Side-chain preferences of a minibinder against a DUF2808 domain-containing protein

The binder covers a surface of the Okeania DUF2808 domain-containing protein made of strands and loops rich in aromatic residues, bordered by a helical segment near the N-terminus. The starting design has 63 residues and meets this surface with two helices. All structures and outcomes here are computed predictions, and real binding may differ.

Target sequence: MKKFALITTLLITSSLIIYPKEVLSQNAPTYVPGYWQPEAQAADSKQPIILKILNQTGKALNYNLIPEVERILPAGRSKNIRVDLQSIPDGYGTVNIYNHSLLTYEYSAEGNTVTVRVKPGSEATDHKSVYISPTGRVYSF

Starting binder: SKKNELKFKLRDSFIRIFYKTFKKEAKEAGGSLTEEELDNLVSKAMNPVSKIIDELVDKIFSQ

Folding the sequences together gives this model.
């Protein structure tokens, strides 16, 4: 507990350097030194967020909004996942999107629709999940 | 792959720990955090943690 209290005090003191709202409102990736960089931003995290998955890998994908049952998205198809953060007990969401190959995620956002284009990737770009924070910031895992 | 699965599980675990810990410490200090303040703190904490996770897991699976 003392270790986390000291870490938290240091982090709170240094958190005055936060994401500018203007940068996040553009829904484009922005470099903020020292912070985990979101890939996109949903416009209003108090309303349902639509995560649109575009499967551009040429293979099937497995996907689910944790803890829902895993499903298959065939090659060349898309699927809309409704992520209602107000209905999730922890207030954030995780969506698995993966198969046995290396994958790259490319994002765009418009309003509360966040599109993830899933393409063939490399070890450097490989991802398996999408994290959506309580304020609608979207990150790749 | 088992490497990437381990990276995911570790990141998920730390996110849960950070949200829980920051909420608790703010309450114990007599205040509260807005959702934006909390997200900024978790994002700040996760930046070095995510790098450490990558380095550690890559090393474990390198041999």
């Amino acid at each position: 507990m003392k270790k986390f209290a000291l870490i938290t005090t240091l982090l709170i003191t240094s958190s005055l350097i936060i994401y500018p709202k203007e940068v996040l409102s553009q829904n484009a990736p922005t470099y903020v030194p020292g912070y985990w960089q979101p890939e996109a931003q949903a416009a209003d995290s108090k309303q349902p967020i639509i995560l649109k998955i575009l499967n551009q890998t040429g293979k099937a994908l497995n996907y689910n909004l944790i803890p829902e049952v895993e499903r298959i998205l065939p090659a060349g198809r898309s699927k809309n996942i409704r992520v209602d953060l107000q209905s999730i007990p922890d207030g954030y969401g995780t969506v698995n999107i993966y198969n046995h190959s290396l994958l790259t995620y490319e994002y765009s956002a418009e309003g509360n629709t966040v599109t993830v284009r899933v393409k063939p990737g490399s070890e450097a770009t490989d991802h398996k999940s999408v994290y959506i924070s309580p304020t609608g910031r979207v990150y790749s895992f | 792959s088992k490497k990437n699965e381990l990276k995911f599980k570790l990141r998920d675990s730390f996110i849960r720990i950070f949200y829980k810990t920051f909420k608790k410490e703010a309450k114990e200090a007599g205040g509260s955090l807005t959702e934006e303040e909390l997200d900024n703190l978790v994002s700040k904490a996760m930046n070095p943690v995510s790098k450490i996770i990558d380095e550690l897991v890559d090393k474990i699976f390198s041999q």

Each variant is compared with the reference, the best design up to that point, initially the starting binder. Edited residues belong to the binder, and the residues they contact belong to the target.

F22Y adds a hydroxyl to Phe22, which lies in the first helix and rests on the target's Thr8. Placed in the reference, it leaves predicted binding about where it was. The pose shifts and the tyrosine only grazes Ser15, suggesting that the Thr8 contact is dispensable.

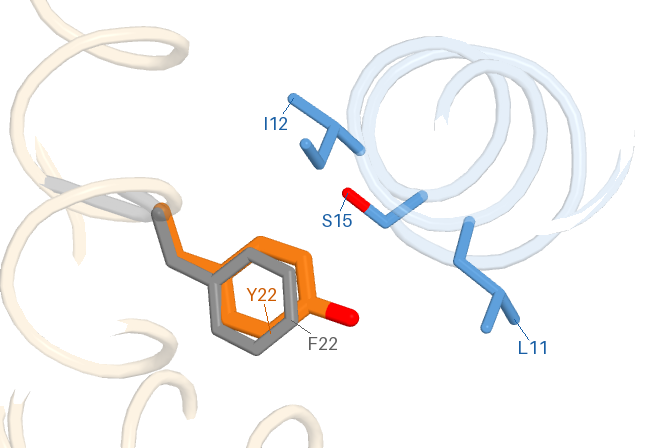
F22Y near target Leu11, Ile12 and Ser15, with the old side chain gray, the new one orange and target residues blue. In every panel, a dashed line is a polar contact in that particular model; only those that persist from model to model count as bonds in the text.

D39K reverses the charge of Asp39, in the second helix, which hydrogen-bonds to the target's Ser133 and Thr135 and packs against Pro134. The predicted effect on binding is negative. No reliable pose emerges, plausibly because lysine cannot accept the hydrogen bonds that hold the carboxylate there.

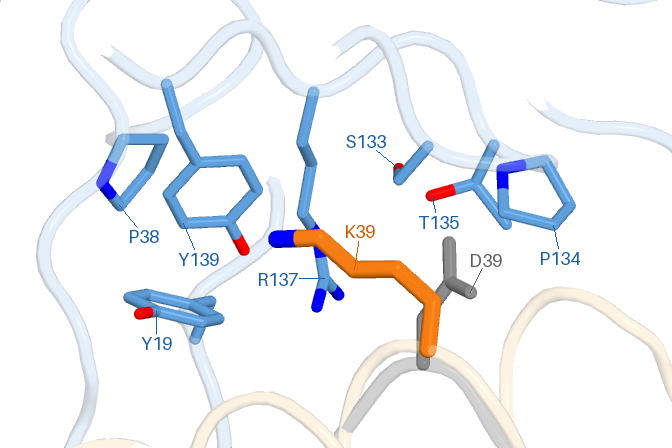
D39K beside target Ser133, Pro134, Thr135 and Arg137.

K3V/K44M replaces Lys3, salt-bridged to the target's Glu123, and Lys44, which lies against Leu11 and Tyr35. For this pair, modelled binding is steady. In a shifted pose, Val3 has no consistent partner and Met44 retains Tyr35, so neither charge appears essential.

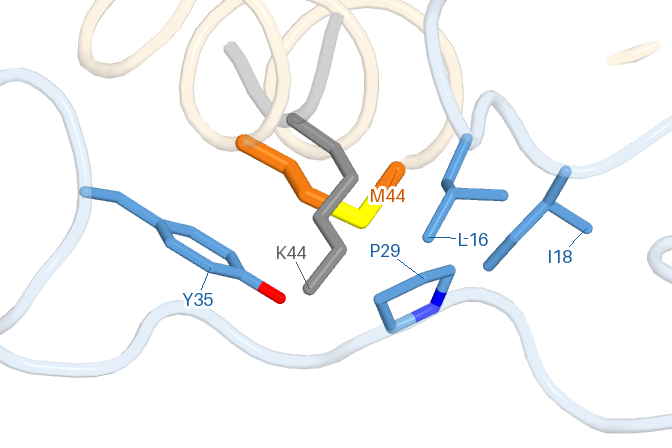
K44M with target Leu16, Ile18, Pro29 and Tyr35.

E35S shortens Glu35, a second-helix residue paired with the target's Lys46. The edit leaves expected binding essentially unchanged. Serine merely brushes Pro134 and Thr135, implying that the salt bridge contributes little, as is common for exposed ion pairs.

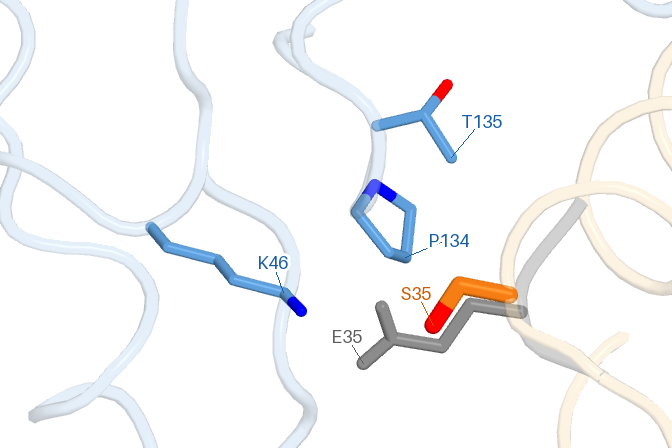
E35S near target Lys46, Pro134 and Thr135.

E25D trims Glu25, in the first helix, which packs on the target's Phe4 and Thr8 and hydrogen-bonds to the latter. The computed effect on binding is neutral. The pose moves and Asp25 makes no lasting contact, again suggesting a loose association with the target's N-terminal helix.

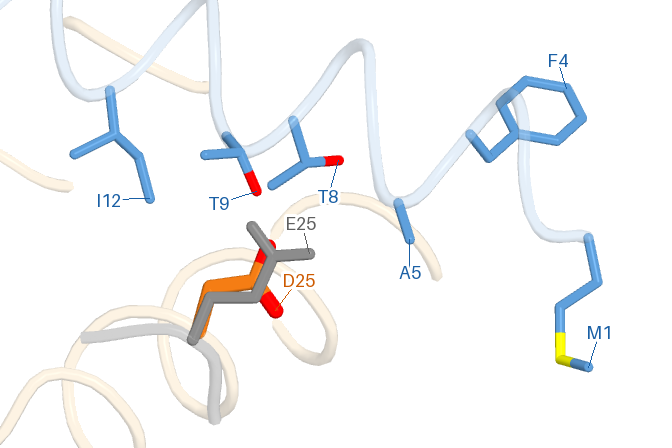
E25D alongside target Phe4, Thr8 and Ile12.

D39H puts an imidazole in place of the carboxylate bonded to target Ser133 and Thr135. Predicted binding holds steady. The binder adopts a different pose, however, with His39 against Tyr139 and Phe141, so the tie probably reflects an alternative arrangement rather than histidine doing aspartate's job.

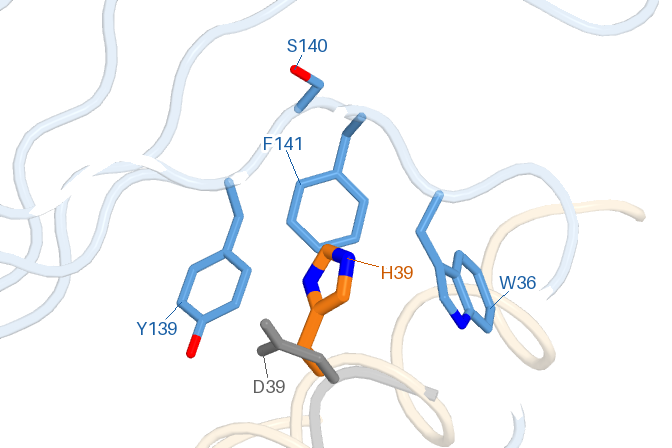
D39H with target Trp36, Tyr139 and Phe141.

E25I/S43E removes the Glu25 contacts with target Phe4 and Thr8 and lengthens Ser43, a second-helix residue hydrogen-bonded to the backbone of Trp36. Together they leave modelled binding near that of the reference. As the pose shifts, Ile25 finds no stable partner, while Glu43 forms a salt bridge with Arg137 and a hydrogen bond with Tyr139. Lost packing elsewhere, including binder Leu41 against target Leu11 and Ile12, may offset these bonds.

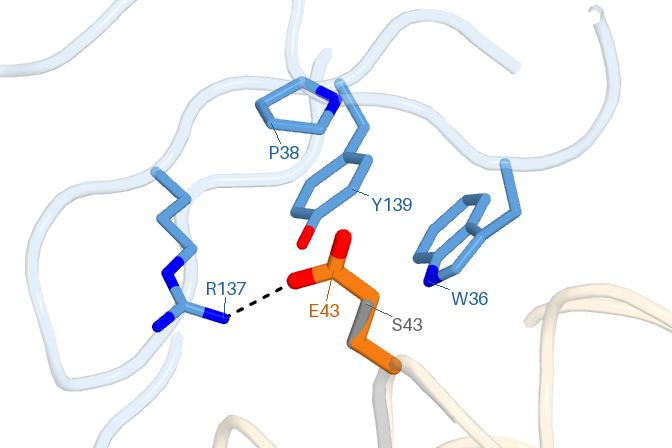
S43E among target Trp36, Pro38, Arg137 and Tyr139.

D39L/A45G exchanges Asp39, with its bonds to target Ser133 and Thr135, for leucine, and removes the methyl of Ala45, which grazes Leu11. The predicted effect on binding is strongly negative, and no dependable pose is found. Leucine cannot hydrogen-bond through its side chain and glycine can loosen a helix, so either edit could be responsible.

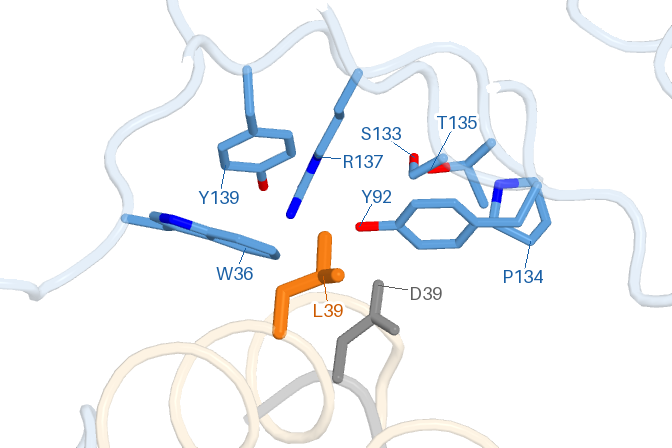
D39L beside target Ser133, Pro134, Thr135 and Arg137.

K9R alters Lys9, a first-helix residue with no regular target contact. For this edit, expected binding is steady. Arginine likewise stays clear of the target, as suits a conservative exchange outside the interface.

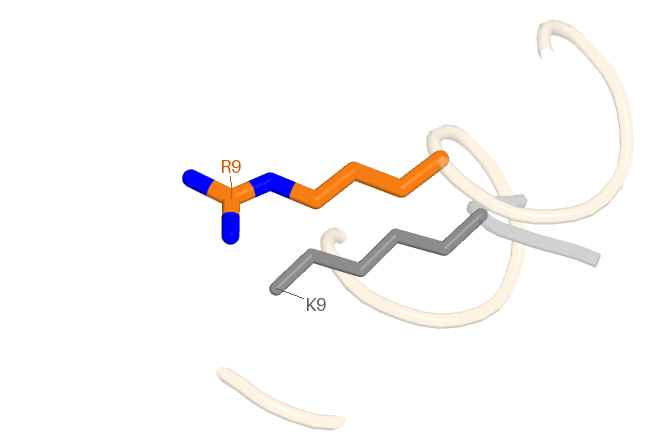
K9R, with no target residue near enough to draw.

E25I/N40D again removes Glu25 from target Phe4 and Thr8, and gives a charge to Asn40, which hydrogen-bonds to Arg137. The pair leaves computed binding much as it was. Ile25 remains unengaged and Asp40 forms a salt bridge with Arg137, which apparently accepts either partner here.

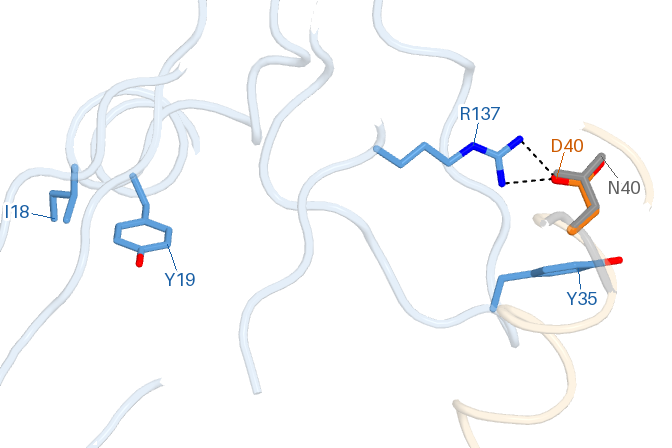
N40D near target Tyr35 and Arg137.

N47L replaces Asn47, which packs along the target loop of Gly34, Tyr35 and Trp36 and hydrogen-bonds to the Gly34 backbone. The modelled effect on binding is neutral. Leucine covers the same residues in a shifted pose, suggesting that filling this space matters more than the hydrogen bond.

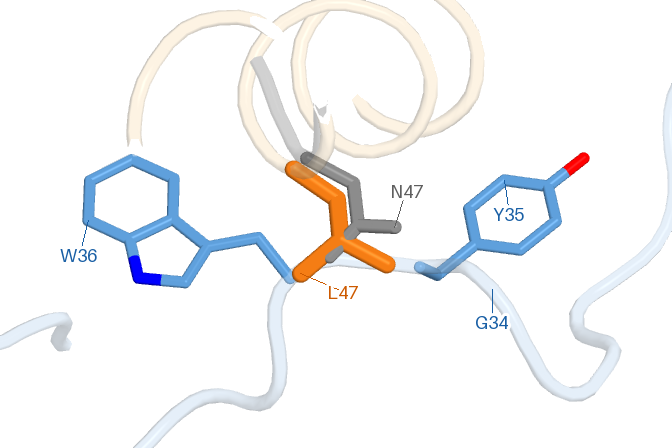
N47L against target Gly34, Tyr35 and Trp36.

D12Q/S43E changes Asp12, in the first helix and only just reaching target Thr94 and Phe141, together with Ser43, bonded to the Trp36 backbone. Predicted binding is higher, and this variant becomes the reference. Gln12 packs on Phe141, while Glu43 pairs with Arg137 and both hydrogen-bonds to and packs on Tyr139. The pose shifts, bringing binder Asn47 onto target Tyr31 and Val32. Since S43E gave no net gain alongside E25I, neither edit can take sole credit.

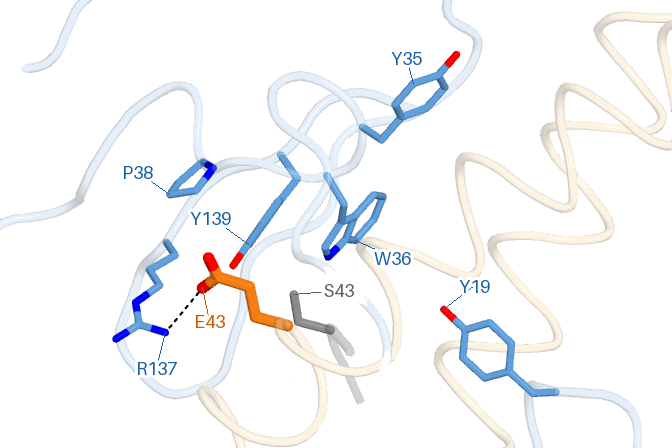
S43E with target Tyr35, Trp36, Arg137 and Tyr139.

E43D takes one methylene from the new Glu43, which engages target Arg137 and Tyr139. Placed in the reference, it shifts predicted binding very unfavorably. No pose is well defined. Because the charge is unchanged, the likely cause is shorter reach, perhaps compounded by aspartate's poorer fit to a helix.

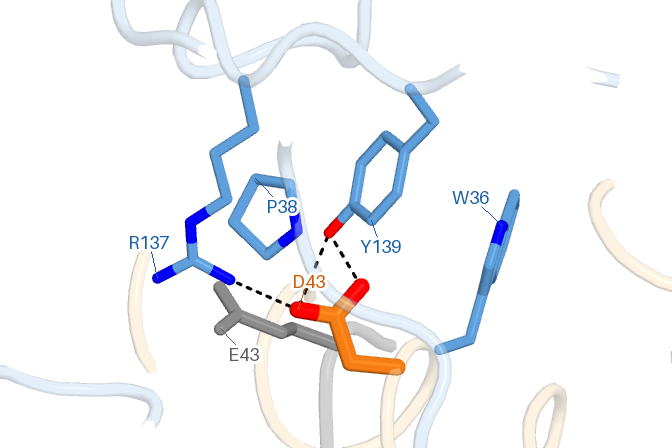
E43D near target Trp36, Arg137 and Tyr139.

N47G strips the side chain from Asn47, now lying on target Tyr31 and Val32 and bonded to the Val32 backbone. The expected effect on binding is sharply negative. Gly47 scarcely reaches Trp36, and binder Ser50 and Lys51 lose their contacts with this loop as the pose moves. Given the earlier tolerance of leucine, lost bulk or helix stability is the probable explanation.

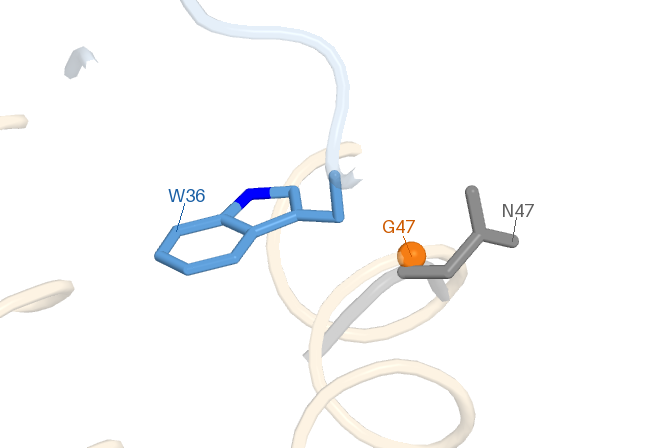
N47G beside target Trp36.

L33A shrinks Leu33, which sits in the loop between the binder's helices without a persistent target contact. For this edit, modelled binding is lower. The pose shifts and alanine is equally unengaged. Contacts do not explain the loss, though leucine may support the binder's own fold.

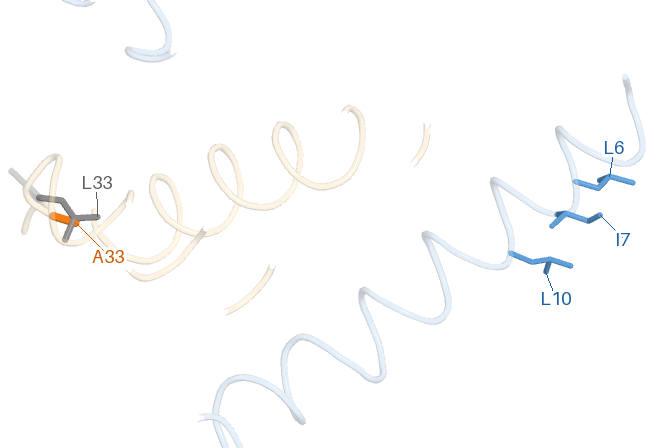
L33A near target Leu6, Ile7 and Leu10.

E35V/V49E replaces Glu35, which pairs with target Lys46 and touches Pro134, and Val49, a second-helix residue with no stable target contact. The pair shifts computed binding steeply downward. Val35 packs on Pro134 and Thr135, Glu49 skims Tyr31 and Gly34, and the altered pose draws binder Asn47 off target Tyr31 and Val32. Serine was tolerated at position 35, so valine's branching or the new charge at 49 is more suspect than the lost salt bridge, although the edits are not separated.

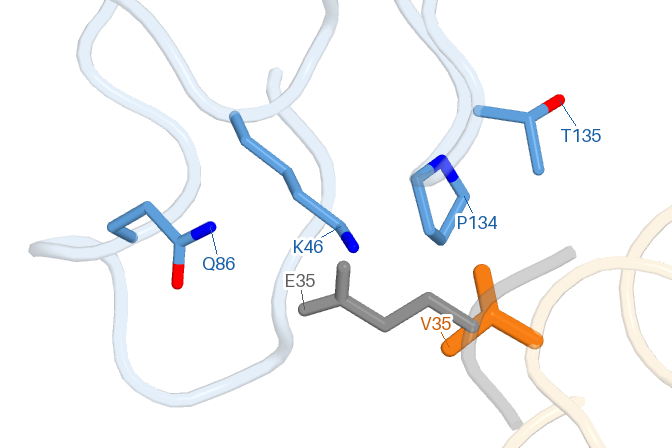
E35V with target Lys46, Pro134 and Thr135.

D39Q substitutes a longer, neutral amide for Asp39, which in this reference bonds to target Ser133 and Thr135 and also pairs with Arg137. The predicted effect on binding is markedly negative. No convincing pose forms, suggesting that this arrangement needs a short carboxylate and not simply a polar group.

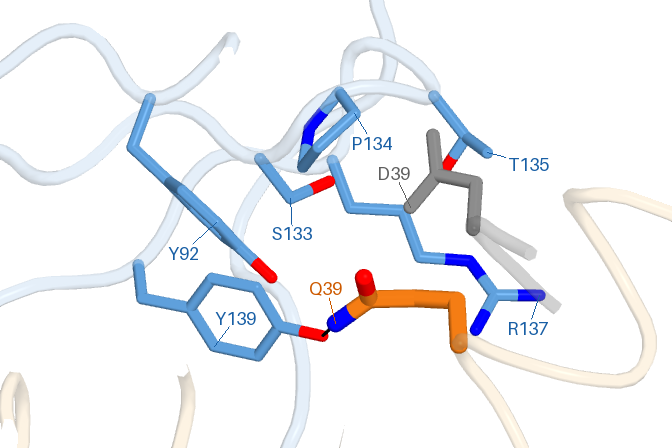
D39Q among target Ser133, Pro134, Thr135 and Arg137.

R11F replaces Arg11, a first-helix residue lying against the target's Phe141. For this edit, predicted binding is much higher, and the variant becomes the reference. In an adjusted pose, Phe11 packs on both Trp36 and Phe141. A neutral ring probably suits this aromatic patch better than a flexible, charged side chain that is costly to bury.

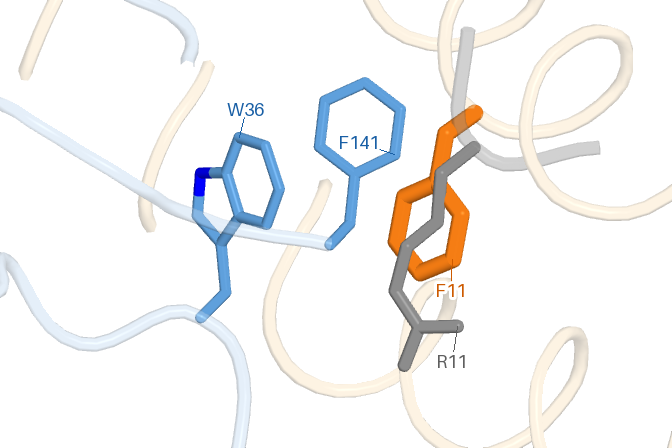
R11F with target Trp36 and Phe141.

The best design overall carries R11F/D12Q/S43E. Its interface is confidently modelled, and it is predicted to bind far better than the starting design.

Final binder: SKKNELKFKLFQSFIRIFYKTFKKEAKEAGGSLTEEELDNLVEKAMNPVSKIIDELVDKIFSQ

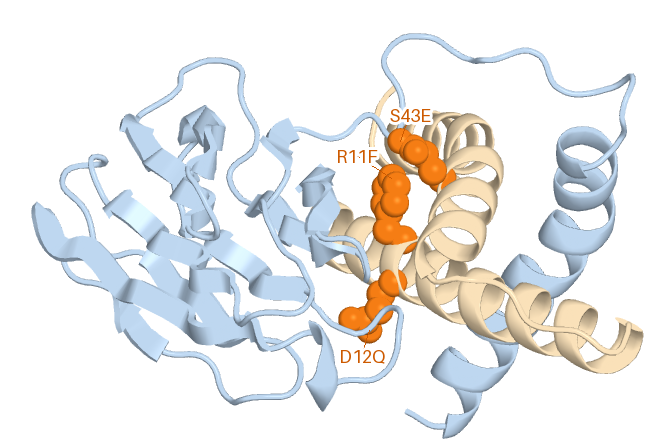
The final complex, with the target pale blue, the binder pale orange and the side chains that differ from the start as orange spheres.

The predictions favor a binder that combines nonpolar packing with precisely placed acids. Phenylalanine at binder position 11 covers target Trp36 and Phe141, alongside binder Phe8 and Ile15, which were not varied. In this pose, position 39 calls for aspartate to engage target Ser133 and Thr135, and position 43 for glutamate to reach Arg137 and Tyr139. The latter gained only together with Gln12. Position 47 needs enough side chain to lie on the target loop from Tyr31 to Trp36, with leucine matching asparagine in the starting design.

The edits tried at binder positions 3, 9, 22, 25, 40 and 44 make little predicted difference. The predictions disfavor lysine or glutamine at 39, aspartate at 43, glycine at 47, alanine at 33, and the pairs D39L/A45G and E35V/V49E.